Biochemist: The target is a bacterial mRNA interferase.

Target sequence: MKRGDIYTANLQPRSGAEIRSDKKPRPVIVISHDGFNQIPTWQSIIVIPISTSTAQAKRGPSVVFLPQGSGGLNYDSIAVCHQITTLDRNKLVHKLGKLSADSLQQVEEGIKIALDML

Starting minibinder: GEEEENKILSDEERARLVAEKVAELAEIASKKPNKRKMAFVINNFERYASSANTKREILDWYESDKAFILSQ

Structure prediction before any mutation:
Amino acid sequence: MKRGDIYTANLQPRSGAEIRSDKKPRPVIVISHDGFNQIPTWQSIIVIPISTSTAQAKRGPSVVFLPQGSGGLNYDSIAVCHQITTLDRNKLVHKLGKLSADSLQQVEEGIKIALDML
Amino acid sequence: GEEEENKILSDEERARLVAEKVAELAEIASKKPNKRKMAFVINNFERYASSANTKREILDWYESDKAFILSQ
């Protein structure tokens, strides 16, 4: 796996998060450094969850729009950068595709906003 | 009212509303010191809003971004 890849993943609820993974894997963006991603025994992969773009819960500058077709996504979607988390490598199920350099840069800026690093 | 806000926007209606709200955010942002951050916030809003289906979706996102900019 490489930084900027989109995988389906088995997510579980985390601190205050309302992520539902009980029925189907959810898409995530791999954002951890490739120096770690490429080591098969390194289990902690840092990811950004993806949701369909809906009006209900996830707005603001730490939420980055990903148009339909980005990295193999079937619908207009959002990268929820403030829900950055780690997963065990074995939770990443299926590669859907890879973000363009431009889309990955936008996600990186969203992460910086979420972490007050911009 | 609410029915009007939930209807599907035409491309022309969307473009006009997006341009209006971008201008409003840019005015508020012009008073903030971190110009790179402000540019990202406004550009991110514009990308979302240009693909939104309804006026409500655009206005809800606008209010979130406005609150963020004002807090800066």

Structural biologist: Every structure and effect we discuss is a computed prediction, not a measurement.

Biochemist: Binder K37 lies against target I113 and L118 and forms a salt bridge with D116. True or false: with K37L, predicted binding is weaker than in the starting design.

Structural biologist: True, it is predicted to be far weaker, and the mutant has no reliable placement. Leucine is hydrophobic but cannot pair with target D116, so the charge probably matters. The starting design remains the incumbent.

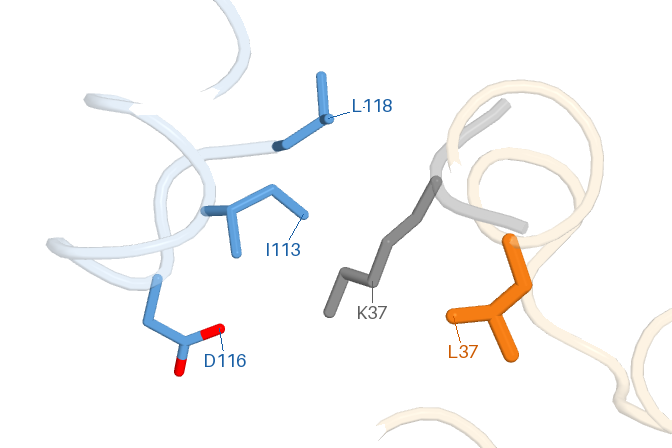
K37L laid onto the earlier design's pose, with the old side chain gray, the new one orange and target I113, D116 and L118 blue. Throughout, dashed lines are the polar contacts of just the one model drawn; the text counts only contacts that most of the models share.

Biochemist: Binder N44 hydrogen-bonds to the backbone of target V63. Would N44Y be a gain or a loss for predicted binding?

Structural biologist: A large loss, with no convincing complex. An aromatic ring is probably too bulky where a short amide meets the target's backbone.

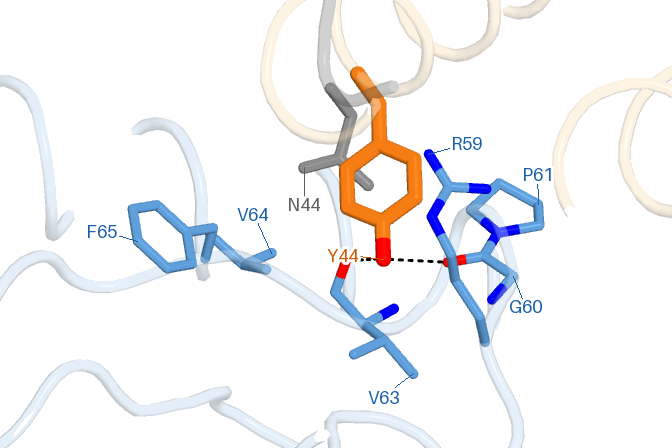
N44Y beside target P61, V63 and F65.

Biochemist: Binder D65 only grazes target G60 and P61. Does D65L leave the modelled affinity intact?

Structural biologist: No, modelled affinity drops sharply, and the binding mode becomes uncertain. Such slight contacts don't explain this, though the position may need a polar group.

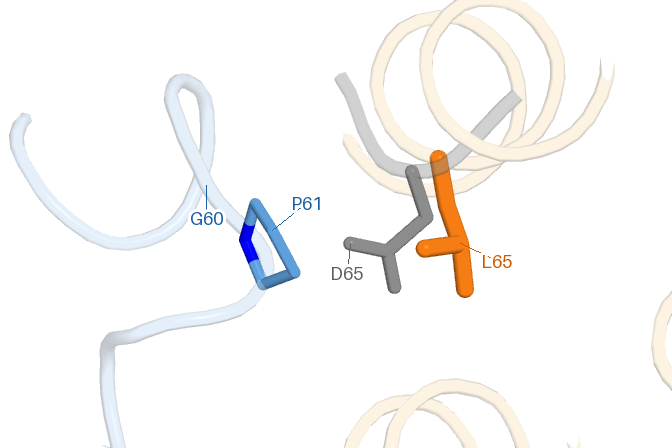
D65L near target G60 and P61.

Biochemist: Binder Y48 rests on target F65. Should Y48I be considered a gain-of-binding mutant?

Structural biologist: No, predicted binding is about the same. Isoleucine touches target V63 as well as F65, suggesting that another hydrophobic group can stand in for the ring. The incumbent keeps Y48.

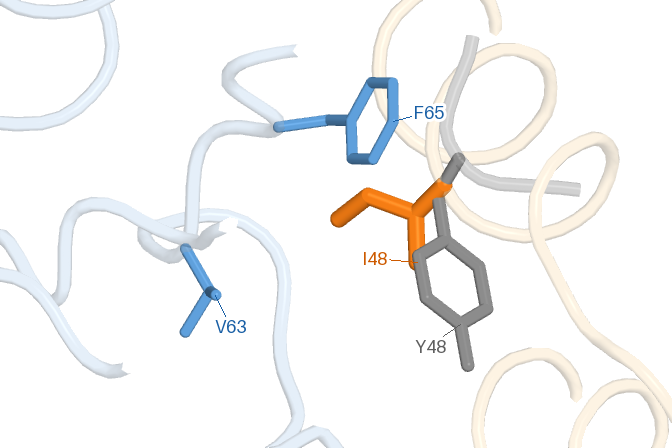
Y48I with target V63 and F65.

Biochemist: Y48F/E57D changes that same tyrosine along with binder E57, which has no stable target contact. Assuming this mutant were built, would it beat the incumbent?

Structural biologist: Most likely, yes: it is predicted to bind better, and both edits carry forward. F48 meets target V63, V64, F65 and I78, while binder W61 leaves target V63 and binder S64 leaves target R59. Removing the hydroxyl may help the ring settle into this hydrophobic patch, but neither edit can be credited alone.

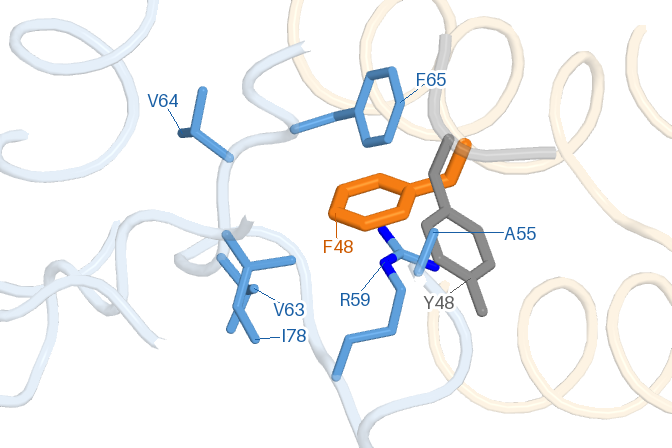
Y48F among target V63, V64, F65 and I78.

Biochemist: Binder W61 now leans on target Q56 and R59. Does W61K make this a better binder?

Structural biologist: Yes, in the prediction it does, and it becomes the incumbent. K61 lies along target K58 and hydrogen-bonds to the backbone of G60. Its flexible chain and amino group plausibly suit the carbonyls of this loop. Binder N43 gains a hydrogen bond to target Q106, binder R47 switches its own from Q106 to the target's F65 backbone, and binder S64 gains one to the target's K58 backbone. Binder F48 gives up target V63 and V64.

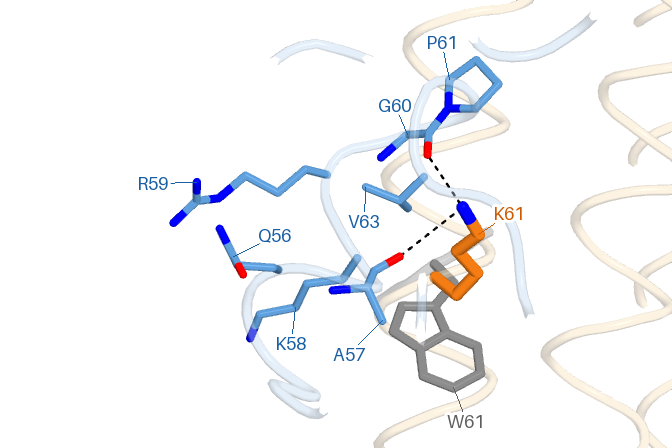
W61K beside target Q56, K58, R59 and G60.

Biochemist: Binder D65 still just brushes target G60 and P61. True or false: with D65Q, the design no longer binds as well as the incumbent.

Structural biologist: False; it is predicted to bind better, so Q65 is kept. It packs against target G60 and P61, and binder N44 gains both packing and a backbone hydrogen bond with that proline. Given the leucine result, glutamine may work by reaching farther and shedding the charge while staying polar.

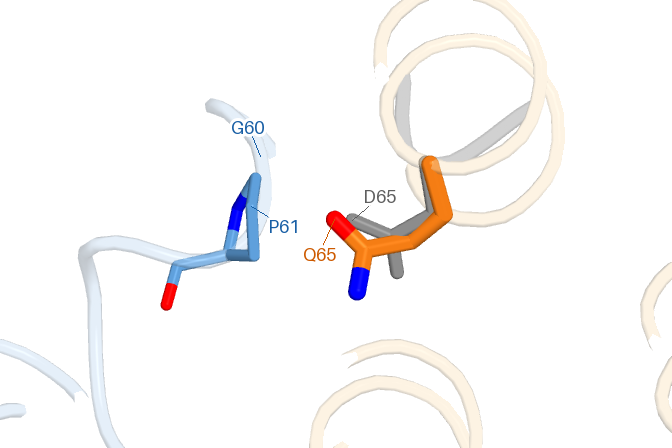
D65Q with target G60 and P61.

Biochemist: Binder S64 hydrogen-bonds to the backbone of target K58. Would S64A be a gain or a loss for computed binding?

Structural biologist: Neither one. Alanine loses that bond and only skims target K58, R59 and G60, so the bond seems to add little. The incumbent retains serine.

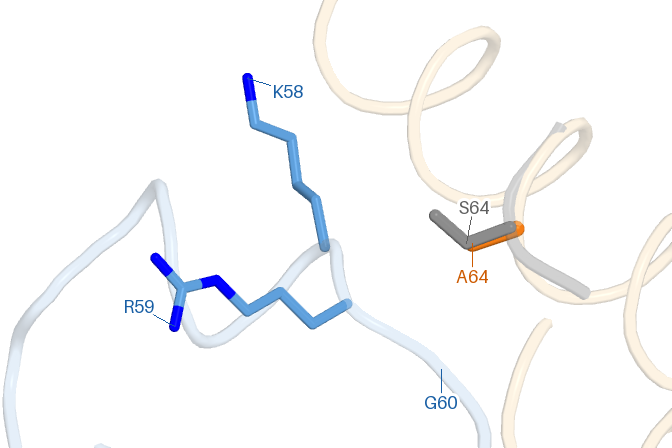
S64A near target K58, R59 and G60.

Biochemist: Binder N44 now touches target P61 and hydrogen-bonds to the backbone of both P61 and V63. Does N44W leave affinity intact?

Structural biologist: No, predicted affinity falls steeply, and no dependable pose emerges. Like tyrosine, tryptophan probably crowds the site and cannot reproduce the amide's bonds.

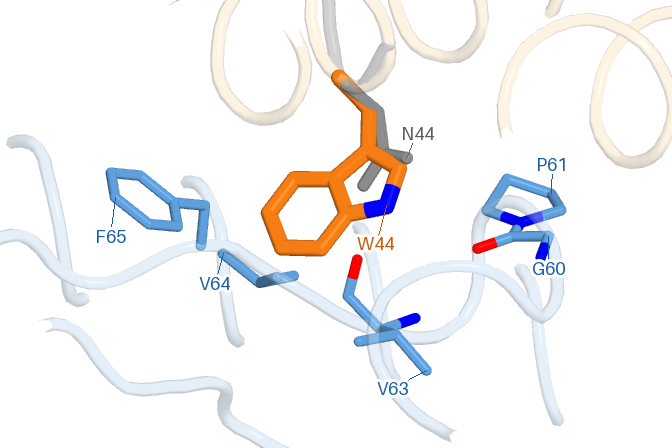
N44W laid onto the earlier design's pose, near target P61, V63 and F65.

Biochemist: In the incumbent, K61 contacts target K58 and hydrogen-bonds to the backbone of A57 and G60. Should the reversion K61W be considered a gain-of-binding mutant?

Structural biologist: No, it is predicted to lose binding heavily, and its placement is uncertain. Losing the lysine's backbone bonds is a likely cause. Earlier designs with D65 do accommodate W61, so its cost appears to depend on its neighbours.

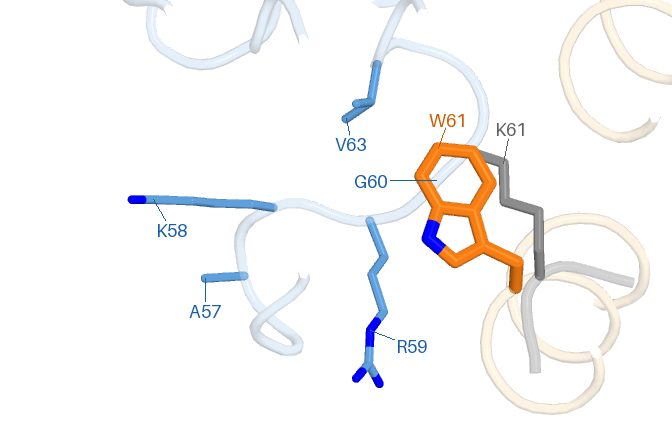
K61W beside target A57, K58 and G60.

Biochemist: N44Q/Q65A changes the binder's amide on target P61 and V63, and its glutamine against target G60 and P61. If built, would this mutant beat the incumbent?

Structural biologist: Probably not; its predicted binding falls far short. Q44 instead touches target V64 and hydrogen-bonds to Q106 and the F65 backbone. A65 makes no lasting contact, binder V41 loses target P61, and binder R47 loses a salt bridge to target D102. The hold around the proline seems to loosen, though either edit or both could be responsible.

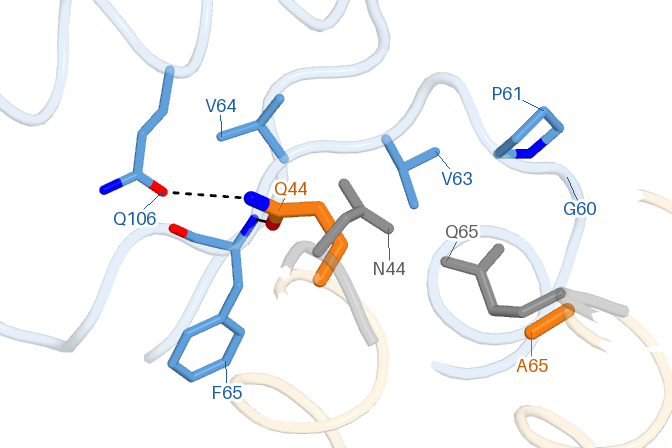
N44Q/Q65A with target G60, P61, V64, F65 and Q106.

Biochemist: Binder F48 currently sits against target A57, K58 and F65. Does F48D make this a better binder?

Structural biologist: No, a much worse one by prediction, with no trustworthy complex. Tyrosine, isoleucine and phenylalanine can all cover target F65, whereas aspartate would probably put a charge against a nonpolar surface.

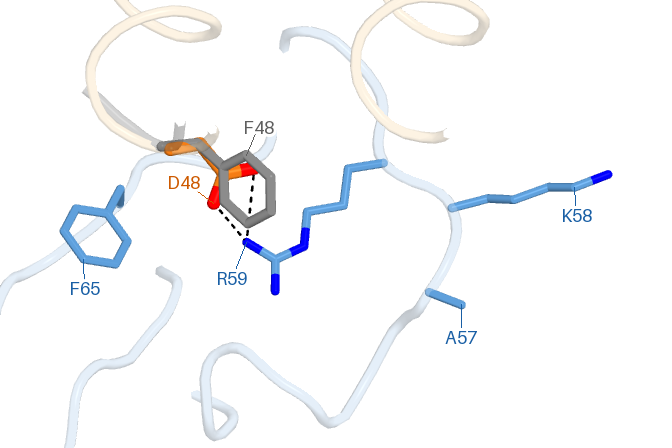
F48D near target A57, K58 and F65.

Biochemist: Binder F68 spans target P61 and I113. True or false: with F68R, the design no longer binds as well as the incumbent.

Structural biologist: True, it is expected to bind far less well, and it cannot be placed with confidence. Those two nonpolar side chains likely suit a phenyl ring much better than a charged group that prefers water.

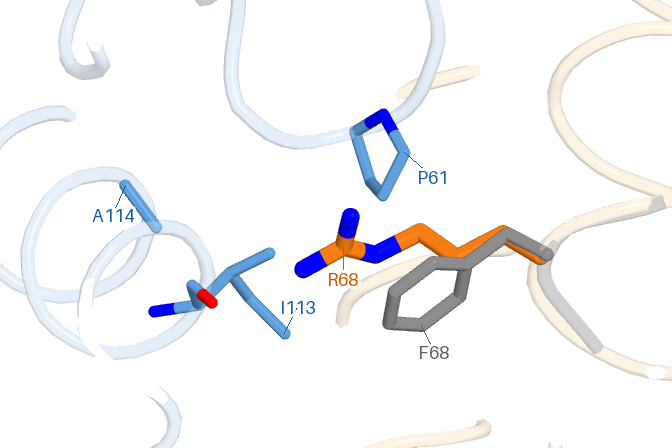
F68R laid onto the earlier design's pose, beside target P61 and I113.

Biochemist: Back to binder K61, with its bonds to the backbone of target A57 and G60. Would K61V be a gain or a loss for modelled binding?

Structural biologist: A large loss. Valine scarcely reaches target A57. Binder F48 regains target V63, V64 and I78, but binder N43 and R47 lose their hydrogen bonds to target Q106 and F65, respectively. Together with tryptophan, this suggests the site wants lysine's reach and amino group.

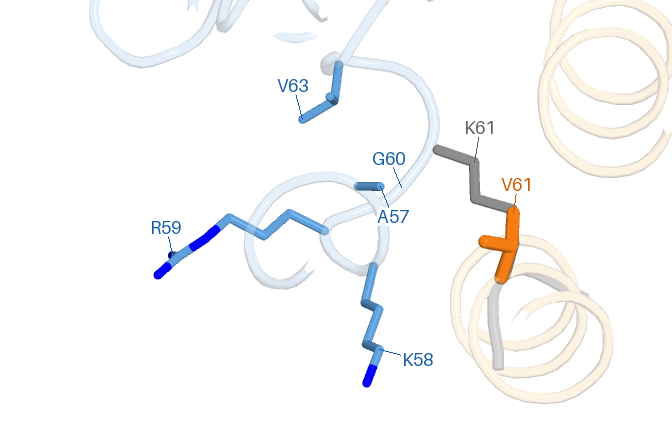
K61V with target A57, K58 and G60.

Biochemist: Binder S51 touches target F65. Does S51L leave affinity intact?

Structural biologist: No, computed affinity drops. Leucine keeps target F65 and adds P67, so the contacts don't explain the loss. A small or polar residue may simply fit better here.

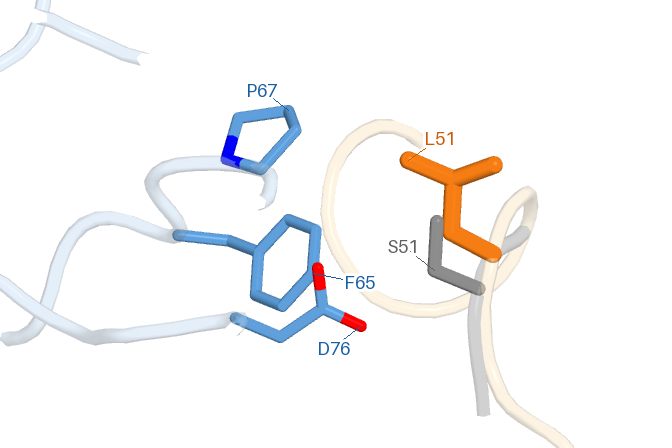
S51L near target F65, P67 and D76.

Biochemist: Binder V41 rests on target P61, and binder D57 now packs against target K58 and forms a salt bridge with it. Assuming V41D/D57N were built, would it beat the incumbent?

Structural biologist: Probably not; predicted binding is far poorer, with no settled pose. One edit puts a charge beside the nonpolar proline and the other removes a charge pair. Either could hurt, and their effects cannot be separated.

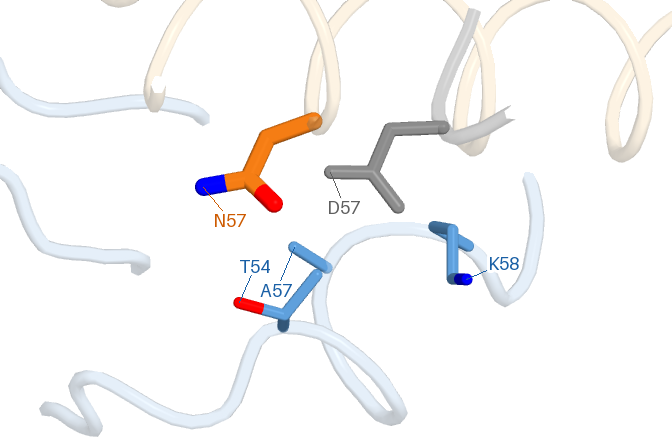
D57N laid onto the earlier design's pose, near target T54, A57 and K58.

Biochemist: N44G removes the binder side chain that bonds to the backbone of target P61 and V63. Does that make a better binder?

Structural biologist: No, it is predicted to be a far worse one. Glycine makes no consistent target contact, and other contacts go too, including binder R47 on target Q106 and binder Q65 on target G60. Since both shrinking and enlarging this residue do badly, asparagine's particular length and hydrogen bonds probably matter.

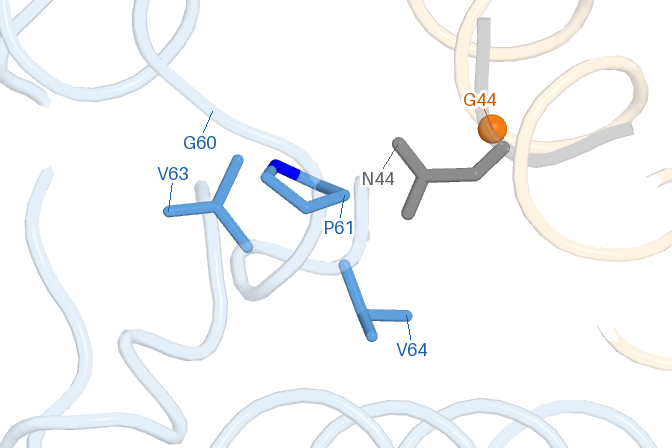
N44G beside target G60, P61 and V63.

Biochemist: Binder A26, in helix 2, has no stable contact with the target. Should A26E be considered a gain-of-binding mutant?

Structural biologist: No, it is about neutral for predicted binding. Glutamate finds no steady partner on the target either, presumably because it lies away from the interface. The incumbent stands.

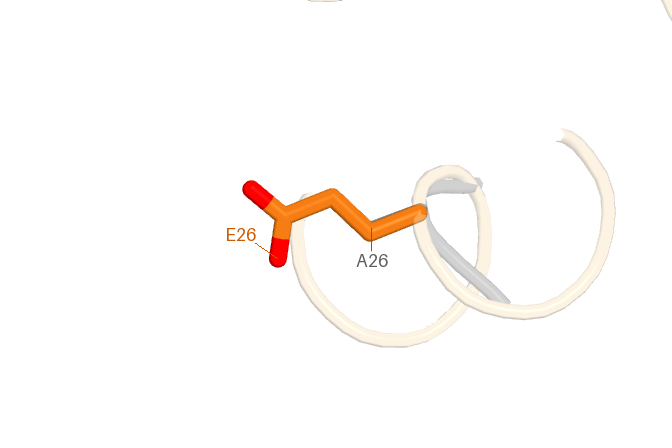
A26E, with no target residue close enough to be drawn.

Biochemist: Which design comes out best overall?

Structural biologist: The one carrying Y48F/E57D/W61K/D65Q. Its interface is modelled with confidence, and it is predicted to bind far better than the start.

Final sequence: GEEEENKILSDEERARLVAEKVAELAEIASKKPNKRKMAFVINNFERFASSANTKRDILDKYESQKAFILSQ

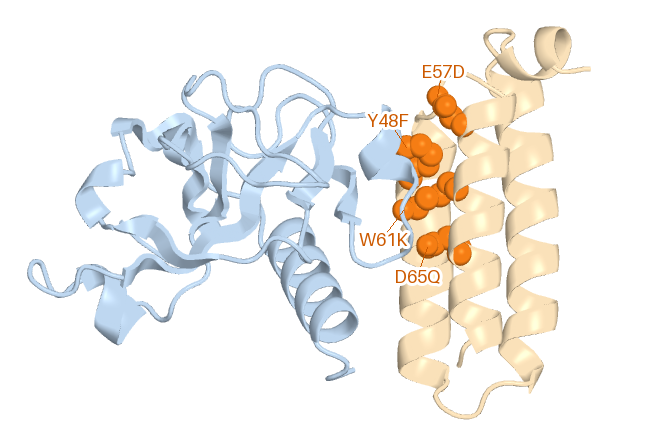
The whole final complex, with the target pale blue, the binder pale orange and the side chains changed from the start as orange spheres.

Biochemist: So what does this target want from a binder?

Structural biologist: The predictions favor hydrophobic packing combined with well-placed polar groups, presented by binder helices 3 and 4. Binder position 48 wants a hydrophobic side chain over target F65, and binder F68 suits target P61 and I113. Binder F40 and V41 add packing, though neither is changed on its own.

Along the target's stretch from A57 to V63, the favored binder residues are asparagine at 44 and lysine at 61 for backbone hydrogen bonds, with glutamine at 65 for packing. Binder K37 is worth keeping opposite target D116. Binder D57 and D60 also pair with target K58, although their individual value is unknown.

Binder positions 26 and 64 tolerate the edits tried. The predictions disfavor charges at 48 or 68, leucine at 37, 51 or 65, valine or tryptophan at 61, and either an aromatic ring or glycine in place of N44.